# Designing a Minibinder Against a Plant Helicase: A Worked Example

The target is an ATP-dependent DNA helicase from Lactuca, the lettuce genus; the sequence shown may be one domain of it. The binder is a minibinder of 71 residues.

Target sequence: MSDNIDDFDLPKINENVNLEYGVFLEVQEECSVVIEPEHLQAQAFLNLEQKFTYNEIMRHVNNDIPGVFFIDGPGGTRNTFLYKALLANIRSCGHIALATASSGVVANNMPGGRTAHSRFKLPINLKNNSVCKISRQSGITQLLWTAKVIIWDKASMAKRHALEAVVRTMKDITGVMLPFGGKIMVLGGDFKQVLLIVRHGTRAQSVNSSI
Starting binder sequence: MSVTIERQEGGRTLEAFAIPLDDDDPSVVLVLVWDKEDDNLLAMVIISDPSFSVEEKAEDGIDDYLEVARQ

Folding the sequences together gives this model.
């Protein structure tokens, strides 16, 4: 009798998951997220601007290049297709892509979606200098460390201190001297064009030598 | 180690969250500049300067935002 073919979909993505630390559960759950075939084809329905964005994000994924991407767009269904296409294609390559949103309703629109509070263990009462409640030895830490991409839809709706706490936490998890600890971050929402500025040296020096 | 400052600018309150990217060395600092009234993120500023404190870089991050935004 043949084995149950329906139970043998994909191999585990991360072979080094350590059962001793509980990290296996969080990583294992992400590896078990079903990849919908129609989401693999969703890139065919992206408009030109979305296709350019999709390709740039995939270029960063494929070349292990850090990046922070702000996805500004009206109409949630078009951006939802972008996120679904990204998630499906990144996961099909054997990578962990985390679907995150600022609310449970929005999170449910993405396969494997979780709220930012659940994903990052944000304290309910966010204040200045709040940190995510994530221990260094937790399965959540391993998941965040292992993730190739983190998509955060409706991030513009999050409280300011939530974004600050995630920035701090990702820096602490990875130890990389880049925003969000060098993770590929895809931040969706009603952003009005966030300026990205890199300055070397003093302000006066930077103005004179900003080439 | 992170610093948050406020500045009144043209009828709005700007808030800068500044965090060194290395806990032991404030040479590279990330500054998030917010419109405090709307919780709207205006800029992400990365400042590499060995000379100044995290708080001074928070102020510089606001100045850098304002200069670019005027253009």

## The site and the starting interface

The structures and the outcomes below are all computed, not measured, so experiments could disagree with any of them.

The site centers on an exposed target strand, Leu195 to His200. The binder's strand 4 lies along it, and Leu42, Met44, Ile46 and Ser48 pair with it backbone to backbone. Between them, Ala43 packs on the target's Leu195 and Val45 on its Ile197, while Leu41 reaches the target's Phe70 and Val194.

To one side, a target helix offers Arg160, Leu163, Glu164, Arg168 and Lys171, which face the binder's Glu15, Phe17, Ile19 and Trp34. Nearby, the binder's Leu21 and Leu30 cover a target loop, Met177 to Pro179. On the other side, the binder's helix 1 brings Asp60, Asp64 and Glu67 to the target's Arg199 and Arg203. The site is therefore greasy in the middle and largely basic at its edges.

Each trial applies its changes together to the incumbent, the best design so far.

## Trial 1: F17Y, W34Y, D63W

The changes fall on strand 2, strand 3 and helix 1. My guess is that F17Y, W34Y and D63W together weaken binding badly, so the incumbent stays. In the incumbent, Phe17 packs on the target's Glu164 and Arg168, Trp34 covers Arg160 and Leu163 and hydrogen-bonds to Glu164, and Asp63 rests on Arg203. The model of the variant is too uncertain to show new contacts. One plausible factor is that D63W removes a negative charge beside an arginine, but the three changes cannot be separated.

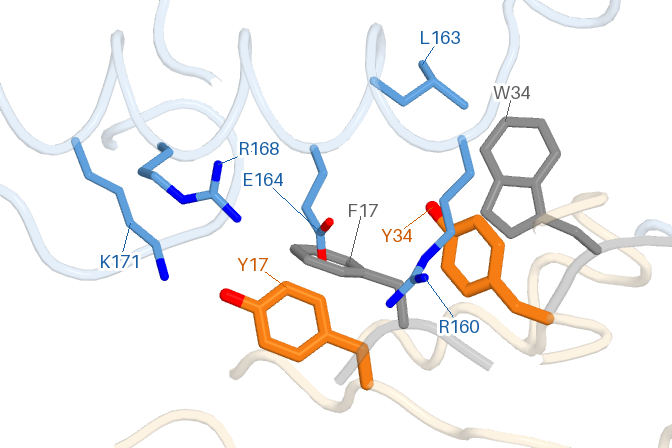
Close-up of F17Y and W34Y, with old side chains gray, new ones orange, and the target's Arg160, Leu163, Glu164, Arg168 and Lys171 blue. Only one of the repeated predictions is pictured each time, with dashes for its possible hydrogen bonds; some don't hold up in repeat predictions, and the text doesn't count them.

## Trial 2: I46T, D63S, E67Q

One change is in the central strand and two are on helix 1. The I46T, D63S, E67Q variant is a keeper, predicted to bind the target better; it becomes the incumbent with all three changes. Thr46 keeps the backbone pairing with the target's Ile197 and Arg199 but gives up Ile46's packing on Pro179. Ser63 and Gln67 lose their predecessors' contacts with the target's Arg203, including Glu67's salt bridge. Elsewhere, the binder's Met44 gains Phe180 and Leu21 gains Lys171. The listed losses do not explain the gain; perhaps the contacts with Arg203 contribute little.

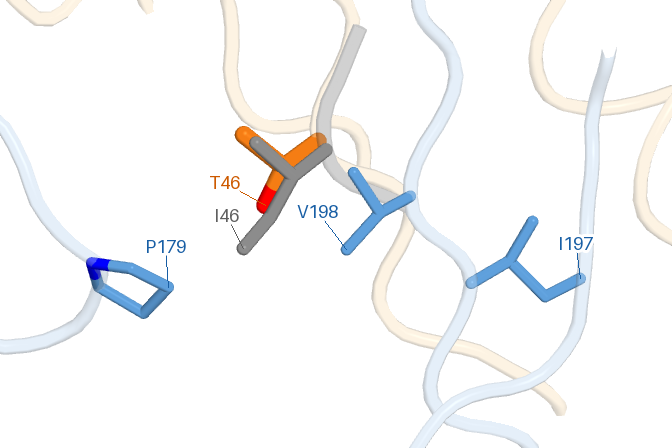
Close-up of I46T with the target's Pro179, Ile197 and Val198.

## Trial 3: D23Y, L30V, A43E

These changes touch a loop, strand 3 and strand 4. Scoring of D23Y, L30V and A43E against the target places the variant far below the incumbent, a prediction that leaves the incumbent in place. Before the changes, Asp23 forms a salt bridge with the target's Lys171, though the target's Asp172 is also close; Leu30 packs on Pro179, and Ala43 on Leu195. The new contacts cannot be read reliably. A likely contributor is A43E, which puts a charge where a small, nonpolar side chain met a leucine.

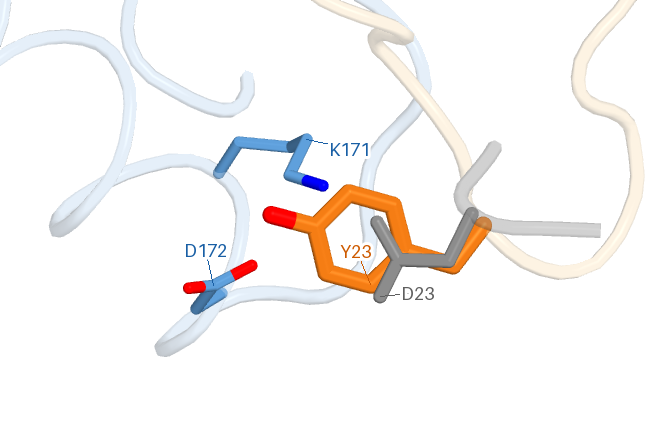
Close-up of D23Y, laid onto the earlier design's pose, with the target's Lys171 and Asp172.

## Trial 4: K36V, A43R, D49N

Two loop positions change along with Ala43. Predicted binding after K36V, A43R and D49N is much weaker, and the incumbent is kept. Lys36 and Asp49 make only marginal contact with the target's Arg160 and Gly201, whereas Ala43 sits against Leu195. The variant's own interface is unresolved. Arginine is long and charged, so it probably suits the space beside Leu195 poorly, but this trial does not isolate it.

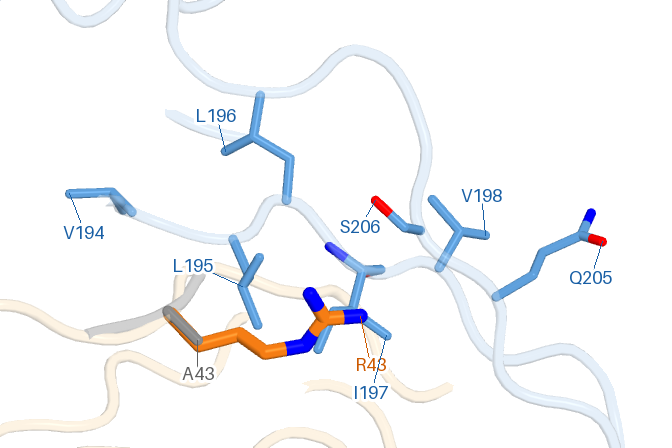
Close-up of A43R, laid onto the earlier design's pose, with the target's Val194 to Val198, Gln205 and Ser206.

## Trial 5: F17E, L21F, L41I

Here the changes are in strand 2, the following loop and the start of strand 4. The F17E, L21F, L41I variant, modelled in complex with the target, is seemingly a far weaker binder, so nothing is carried forward. Phe17 packs on the target's Glu164, Leu21 on Lys171, Met177 and Leu178, and Leu41 on Phe70 and Val194. What replaces these contacts is unclear. F17E may hurt by setting one acid beside another, Glu164; the shares of the other two changes are unknown.

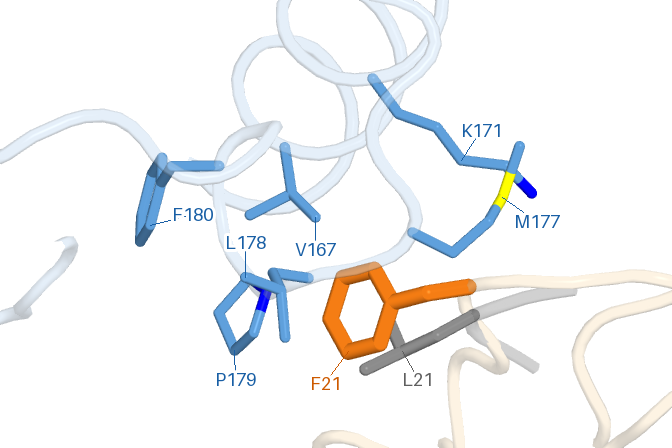
Close-up of L21F with the target's Val167, Lys171, Met177, Leu178, Pro179 and Phe180.

## Trial 6: M44Q, P50D, D60E

This set covers the central strand, a loop and helix 1. My guess is that M44Q, P50D and D60E weaken binding greatly, and the incumbent remains. Met44 packs on the target's Phe70, Phe180 and Leu196, Pro50 has no steady contact, and Asp60 holds Arg199 through a salt bridge. No trustworthy picture of the new contacts emerges. M44Q plausibly costs something, since it places a polar side chain in a greasy pocket.

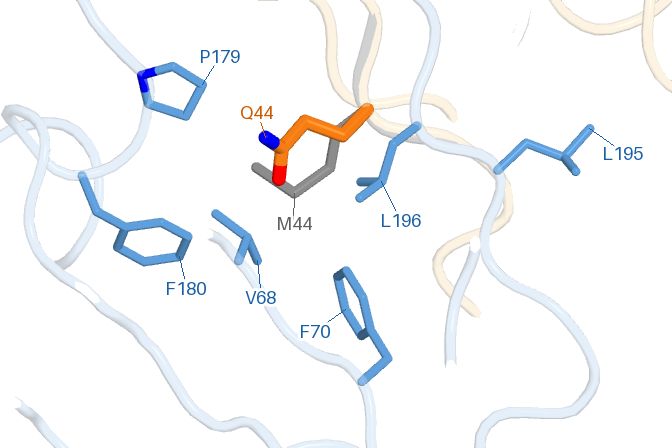
Close-up of M44Q, laid onto the earlier design's pose, with the target's Val68, Phe70, Pro179, Phe180, Leu195 and Leu196.

## Trial 7: M44W, V45W, S48Y

All three changes put large aromatic residues in strand 4. The M44W, V45W, S48Y variant is a drop, predicted to bind the target much worse. The incumbent's Met44 fills the space by the target's Phe70, Phe180 and Leu196, Val45 packs on Ile197, and Ser48 pairs with Arg199 through its backbone. The variant's contacts are not dependable. The added bulk may be too much for a strand lying so close to the target, though no single change can be blamed.

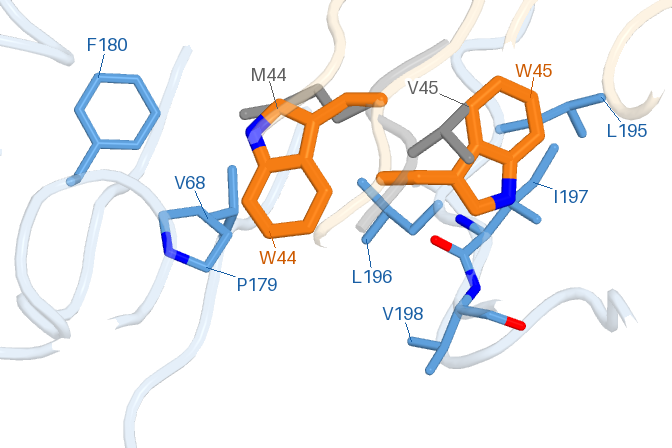
Close-up of M44W and V45W, laid onto the earlier design's pose, with the target's Val68, Pro179, Phe180 and Leu195 to Val198.

## Trial 8: I19D, L21F, S48E

The changes lie in strand 2, the loop after it and the end of strand 4. Scoring of I19D, L21F and S48E against the target places the variant above the incumbent, a predicted gain, and all three changes are carried forward. Ile19 packed on the target's Val167 and Arg168; Asp19 forms salt bridges with Arg168 and Lys171. Phe21 keeps Leu21's contacts and adds Val176. Glu48 keeps the backbone pairing and adds a hydrogen bond to His200. Asp23 loses its salt bridge with Lys171. The new acid at 19 suits this basic patch, which may account for part of the gain.

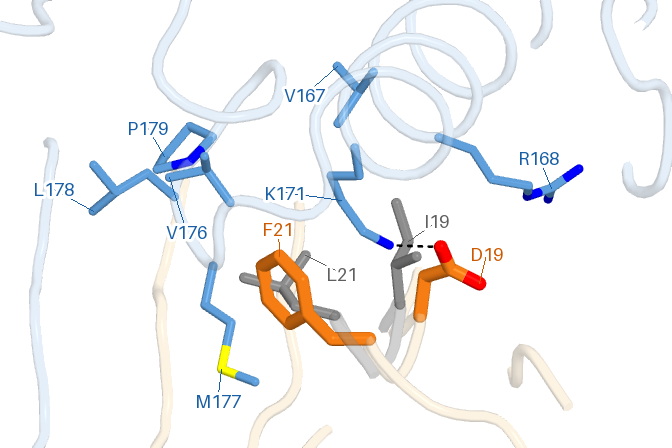
Close-up of I19D and L21F with the target's Val167, Arg168, Lys171 and Val176 to Pro179.

## Trial 9: K36I, L41Y, D64N

A loop, strand 4 and helix 1 each change once. Predicted binding after K36I, L41Y and D64N is much weaker, so the incumbent stands. Lys36 only grazes the target's Arg160, Leu41 packs on Phe70 and Val194, and Asp64 makes a salt bridge with Arg199. The replacement contacts cannot be trusted. D64N removes the charge behind that salt bridge, a probable cost, while L41Y changes a greasy contact at the same time.

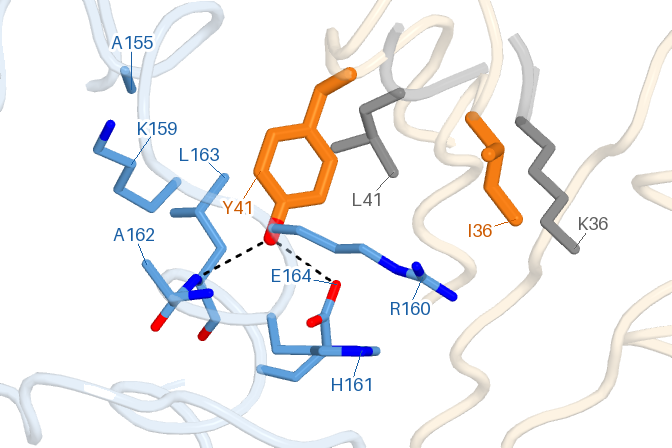
Close-up of K36I and L41Y with the target's Ala155 and Lys159 to Glu164.

## Trial 10: F17V, N40E, F52L

These changes sit in strand 2, strand 4 and a loop. The F17V, N40E, F52L variant, modelled in complex with the target, is seemingly a stronger binder; it becomes the incumbent, changes included. Val17 still packs on the target's Glu164 but no longer on Arg168. Glu40 stays against Lys192, as Asn40 did, and Leu52 just reaches Arg199. Asp19 loses its salt bridge with Lys171 but keeps the one with Arg168. The contacts show more loss than gain; an acid near Lys192 is one possible benefit.

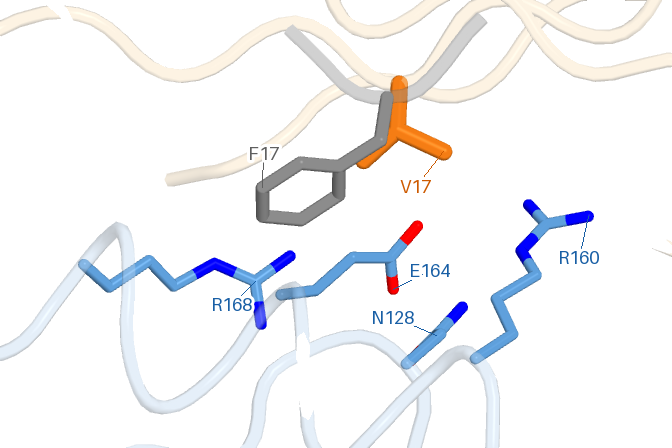
Close-up of F17V with the target's Asn128, Arg160, Glu164 and Arg168.

## Trial 11: V28K, L41A, D60S

Strand 3, strand 4 and helix 1 are altered. My guess is that V28K, L41A and D60S weaken binding severely, and the incumbent is retained. Val28 packs on the target's Met177, Leu41 on Phe70 and Val194, and Asp60 forms a salt bridge with Arg199. The variant's interface is not modelled with confidence. D60S removes the charge that pairs with Arg199 and L41A trims a greasy side chain, so either could contribute.

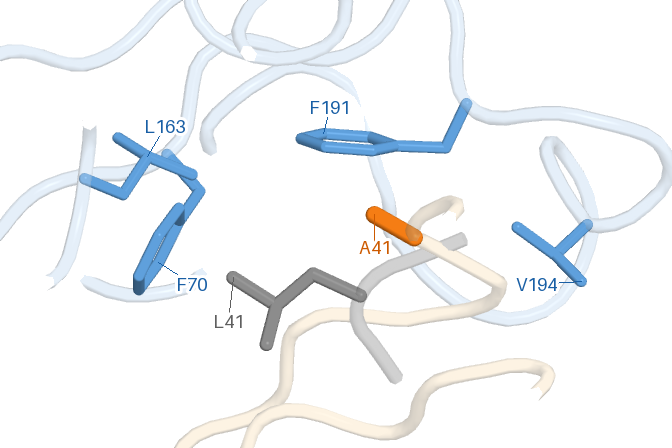
Close-up of L41A with the target's Phe70, Leu163, Phe191 and Val194.

## Trial 12: L41K, V45A, E56S

Two changes are in strand 4 and one is on helix 1. The L41K, V45A, E56S variant is a drop, predicted to bind the target much worse. Leu41 packs on the target's Phe70 and Val194, Val45 on Ile197, and Glu56 touches nothing steadily. The new contacts remain unknown. A charged lysine in place of Leu41 is a likely burden among such nonpolar neighbors.

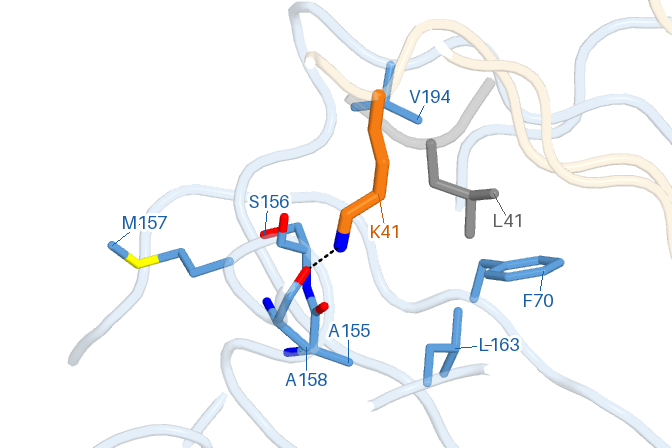
Close-up of L41K with the target's Phe70, Ala155 to Ala158, Leu163 and Val194.

## Trial 13: L32K, D60E, Q67N

One strand 3 position changes with two on helix 1. Scoring of L32K, D60E and Q67N against the target places the variant far below the incumbent, by prediction, and the incumbent stays. Yet the modelled contacts hardly move. Lys32 packs on the target's Glu164, which Leu32 only brushed; Glu60 keeps Asp60's salt bridge with Arg199; and position 67 remains without steady contact. The visible loss is Asp19's salt bridge with Arg168, which seems too little to explain so large a drop.

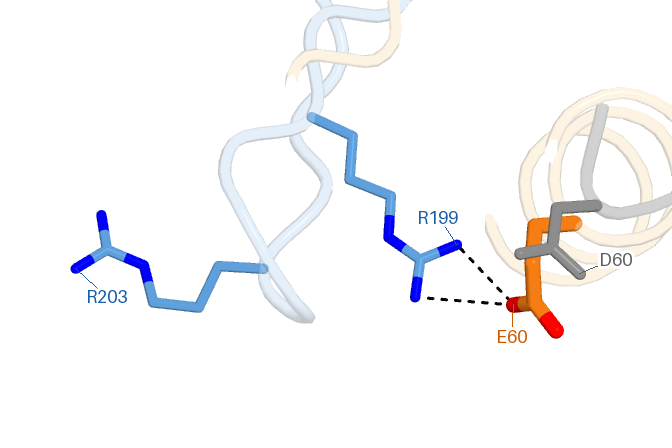
Close-up of D60E with the target's Arg199 and Arg203.

## Trial 14: W34E, T46F, E56D

Strand 3, strand 4 and helix 1 change. Predicted binding after W34E, T46F and E56D is much weaker, so the incumbent holds. Trp34 packs on the target's Arg160, Leu163 and Glu164 and hydrogen-bonds to Glu164; Glu34 keeps only Arg160, now through a salt bridge. Phe46 gains Met177, Leu178 and Pro179 while keeping its backbone pairing, and position 56 has no steady contact either way. The loss of Trp34's broad aromatic surface may outweigh these gains.

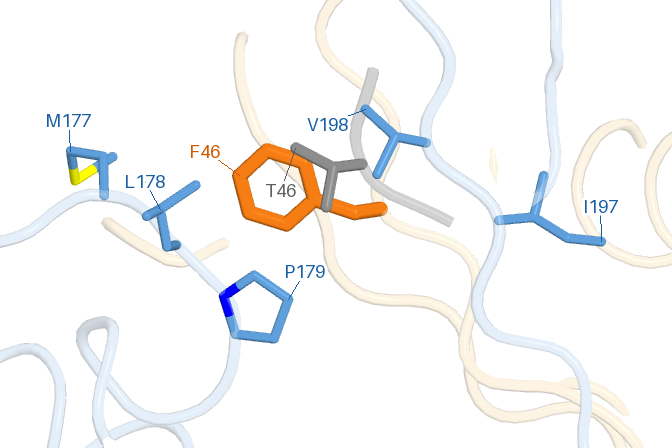
Close-up of T46F with the target's Met177, Leu178, Pro179, Ile197 and Val198.

## Trial 15: L30A, L52F, Y65H

The changes are in strand 3, a loop and helix 1. The L30A, L52F, Y65H variant, modelled in complex with the target, is seemingly a far weaker binder, and none of it is kept. Leu30 packs on the target's Pro179, Leu52 barely meets Arg199, and Tyr65 rests on Leu195. The variant gives no reliable contacts to compare. Alanine's smaller side chain probably covers Pro179 less well, but Y65H may matter too.

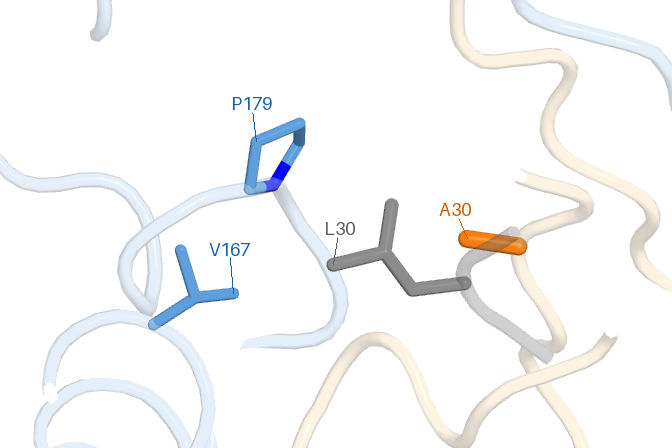
Close-up of L30A, laid onto the earlier design's pose, with the target's Val167 and Pro179.

## Trial 16: F21S, W34Y, E40K

A loop, strand 3 and strand 4 are changed. My guess is that F21S, W34Y and E40K leave binding about unchanged; with no predicted gain, the incumbent stays. Ser21 keeps only Met177 of Phe21's four target contacts. Tyr34 loses Leu163 but retains Arg160 and the hydrogen bond to Glu164. Lys40 leaves Lys192, and its side chain hydrogen-bonds to the backbone of the target's Asp190. The binder's Asp39 gains a salt bridge with Arg160, which may help offset the losses.

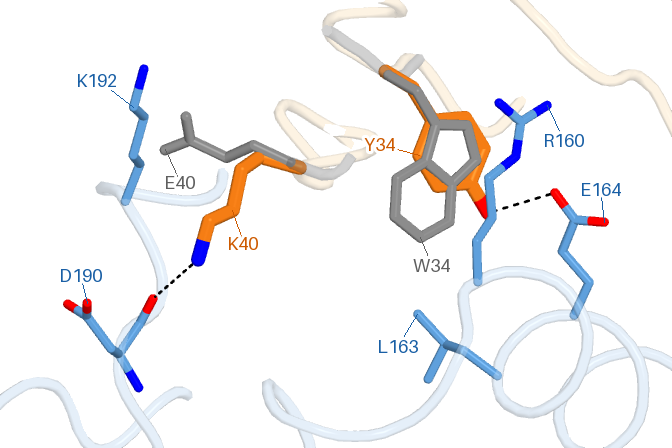
Close-up of W34Y and E40K with the target's Arg160, Leu163, Glu164, Asp190 and Lys192.

## Trial 17: S2V, L41I, L42F

The changes fall on the first loop and two neighbors in strand 4. The S2V, L41I, L42F variant is a drop, predicted to bind the target much worse. Ser2 lightly touches the target's Asn129 and Arg168, Leu41 packs on Phe70 and Val194, and Leu42 pairs with Leu195 through its backbone. The new arrangement is unresolved. Since isoleucine is as greasy as leucine, side-chain shape may matter at 41, but L42F could equally be responsible.

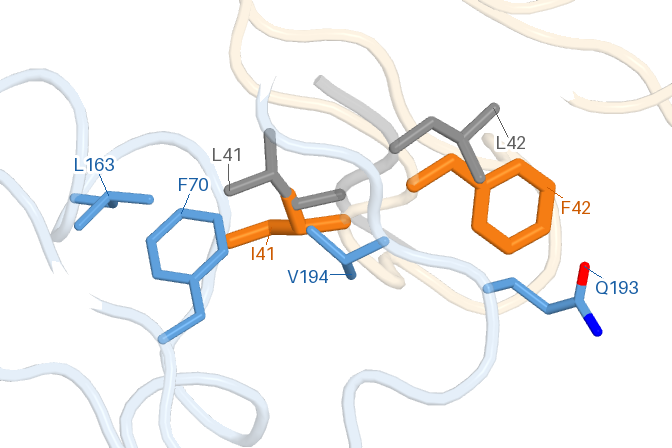
Close-up of L41I and L42F with the target's Phe70, Leu163, Gln193 and Val194.

## The final design

The overall best is the incumbent from Trial 10, predicted to bind far better than the start. It carries F17V, I19D, L21F, N40E, I46T, S48E, F52L, D63S and E67Q.

Final binder sequence: MSVTIERQEGGRTLEAVADPFDDDDPSVVLVLVWDKEDDELLAMVTIEDPSLSVEEKAEDGISDYLQVARQ

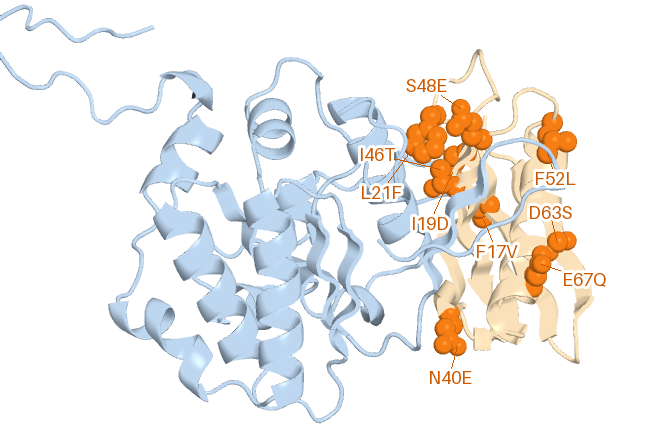
The whole final complex, with the target pale blue, the binder pale orange, and the side chains that differ from the start shown as orange spheres.

## What this target wants from a binder

The predictions favor a strand that pairs with the target's Leu195 to Gly201 and carries fitted, nonpolar side chains. Leu41, Ala43, Met44 and Val45 form its core, and every set that alters one of them fares far worse. Polar, charged or oversized replacements there are best avoided, although no trial tests one alone. Position 46 accepts threonine, and position 48 accepts glutamate.

Around that core, acids suit the basic edges: Asp19 by Arg168, and Asp60 and Asp64 by Arg199. Even D60E, which keeps its salt bridge, appears only in losing sets, so aspartate is the safer choice. Contacts with Arg203 look dispensable. At position 17, valine sits in a winning set, while tyrosine and glutamate sit in losing ones.

An aromatic residue at 34 seems useful against Arg160 and Glu164. Tryptophan is the safe choice; tyrosine appears in one level set and one losing set, and glutamate in a losing one. Leu30 is worth keeping over Pro179. Position 21 is more forgiving, since phenylalanine appears in both winning and losing sets and serine in a level one. Because the changes always come in threes, these remain preferences to test one at a time.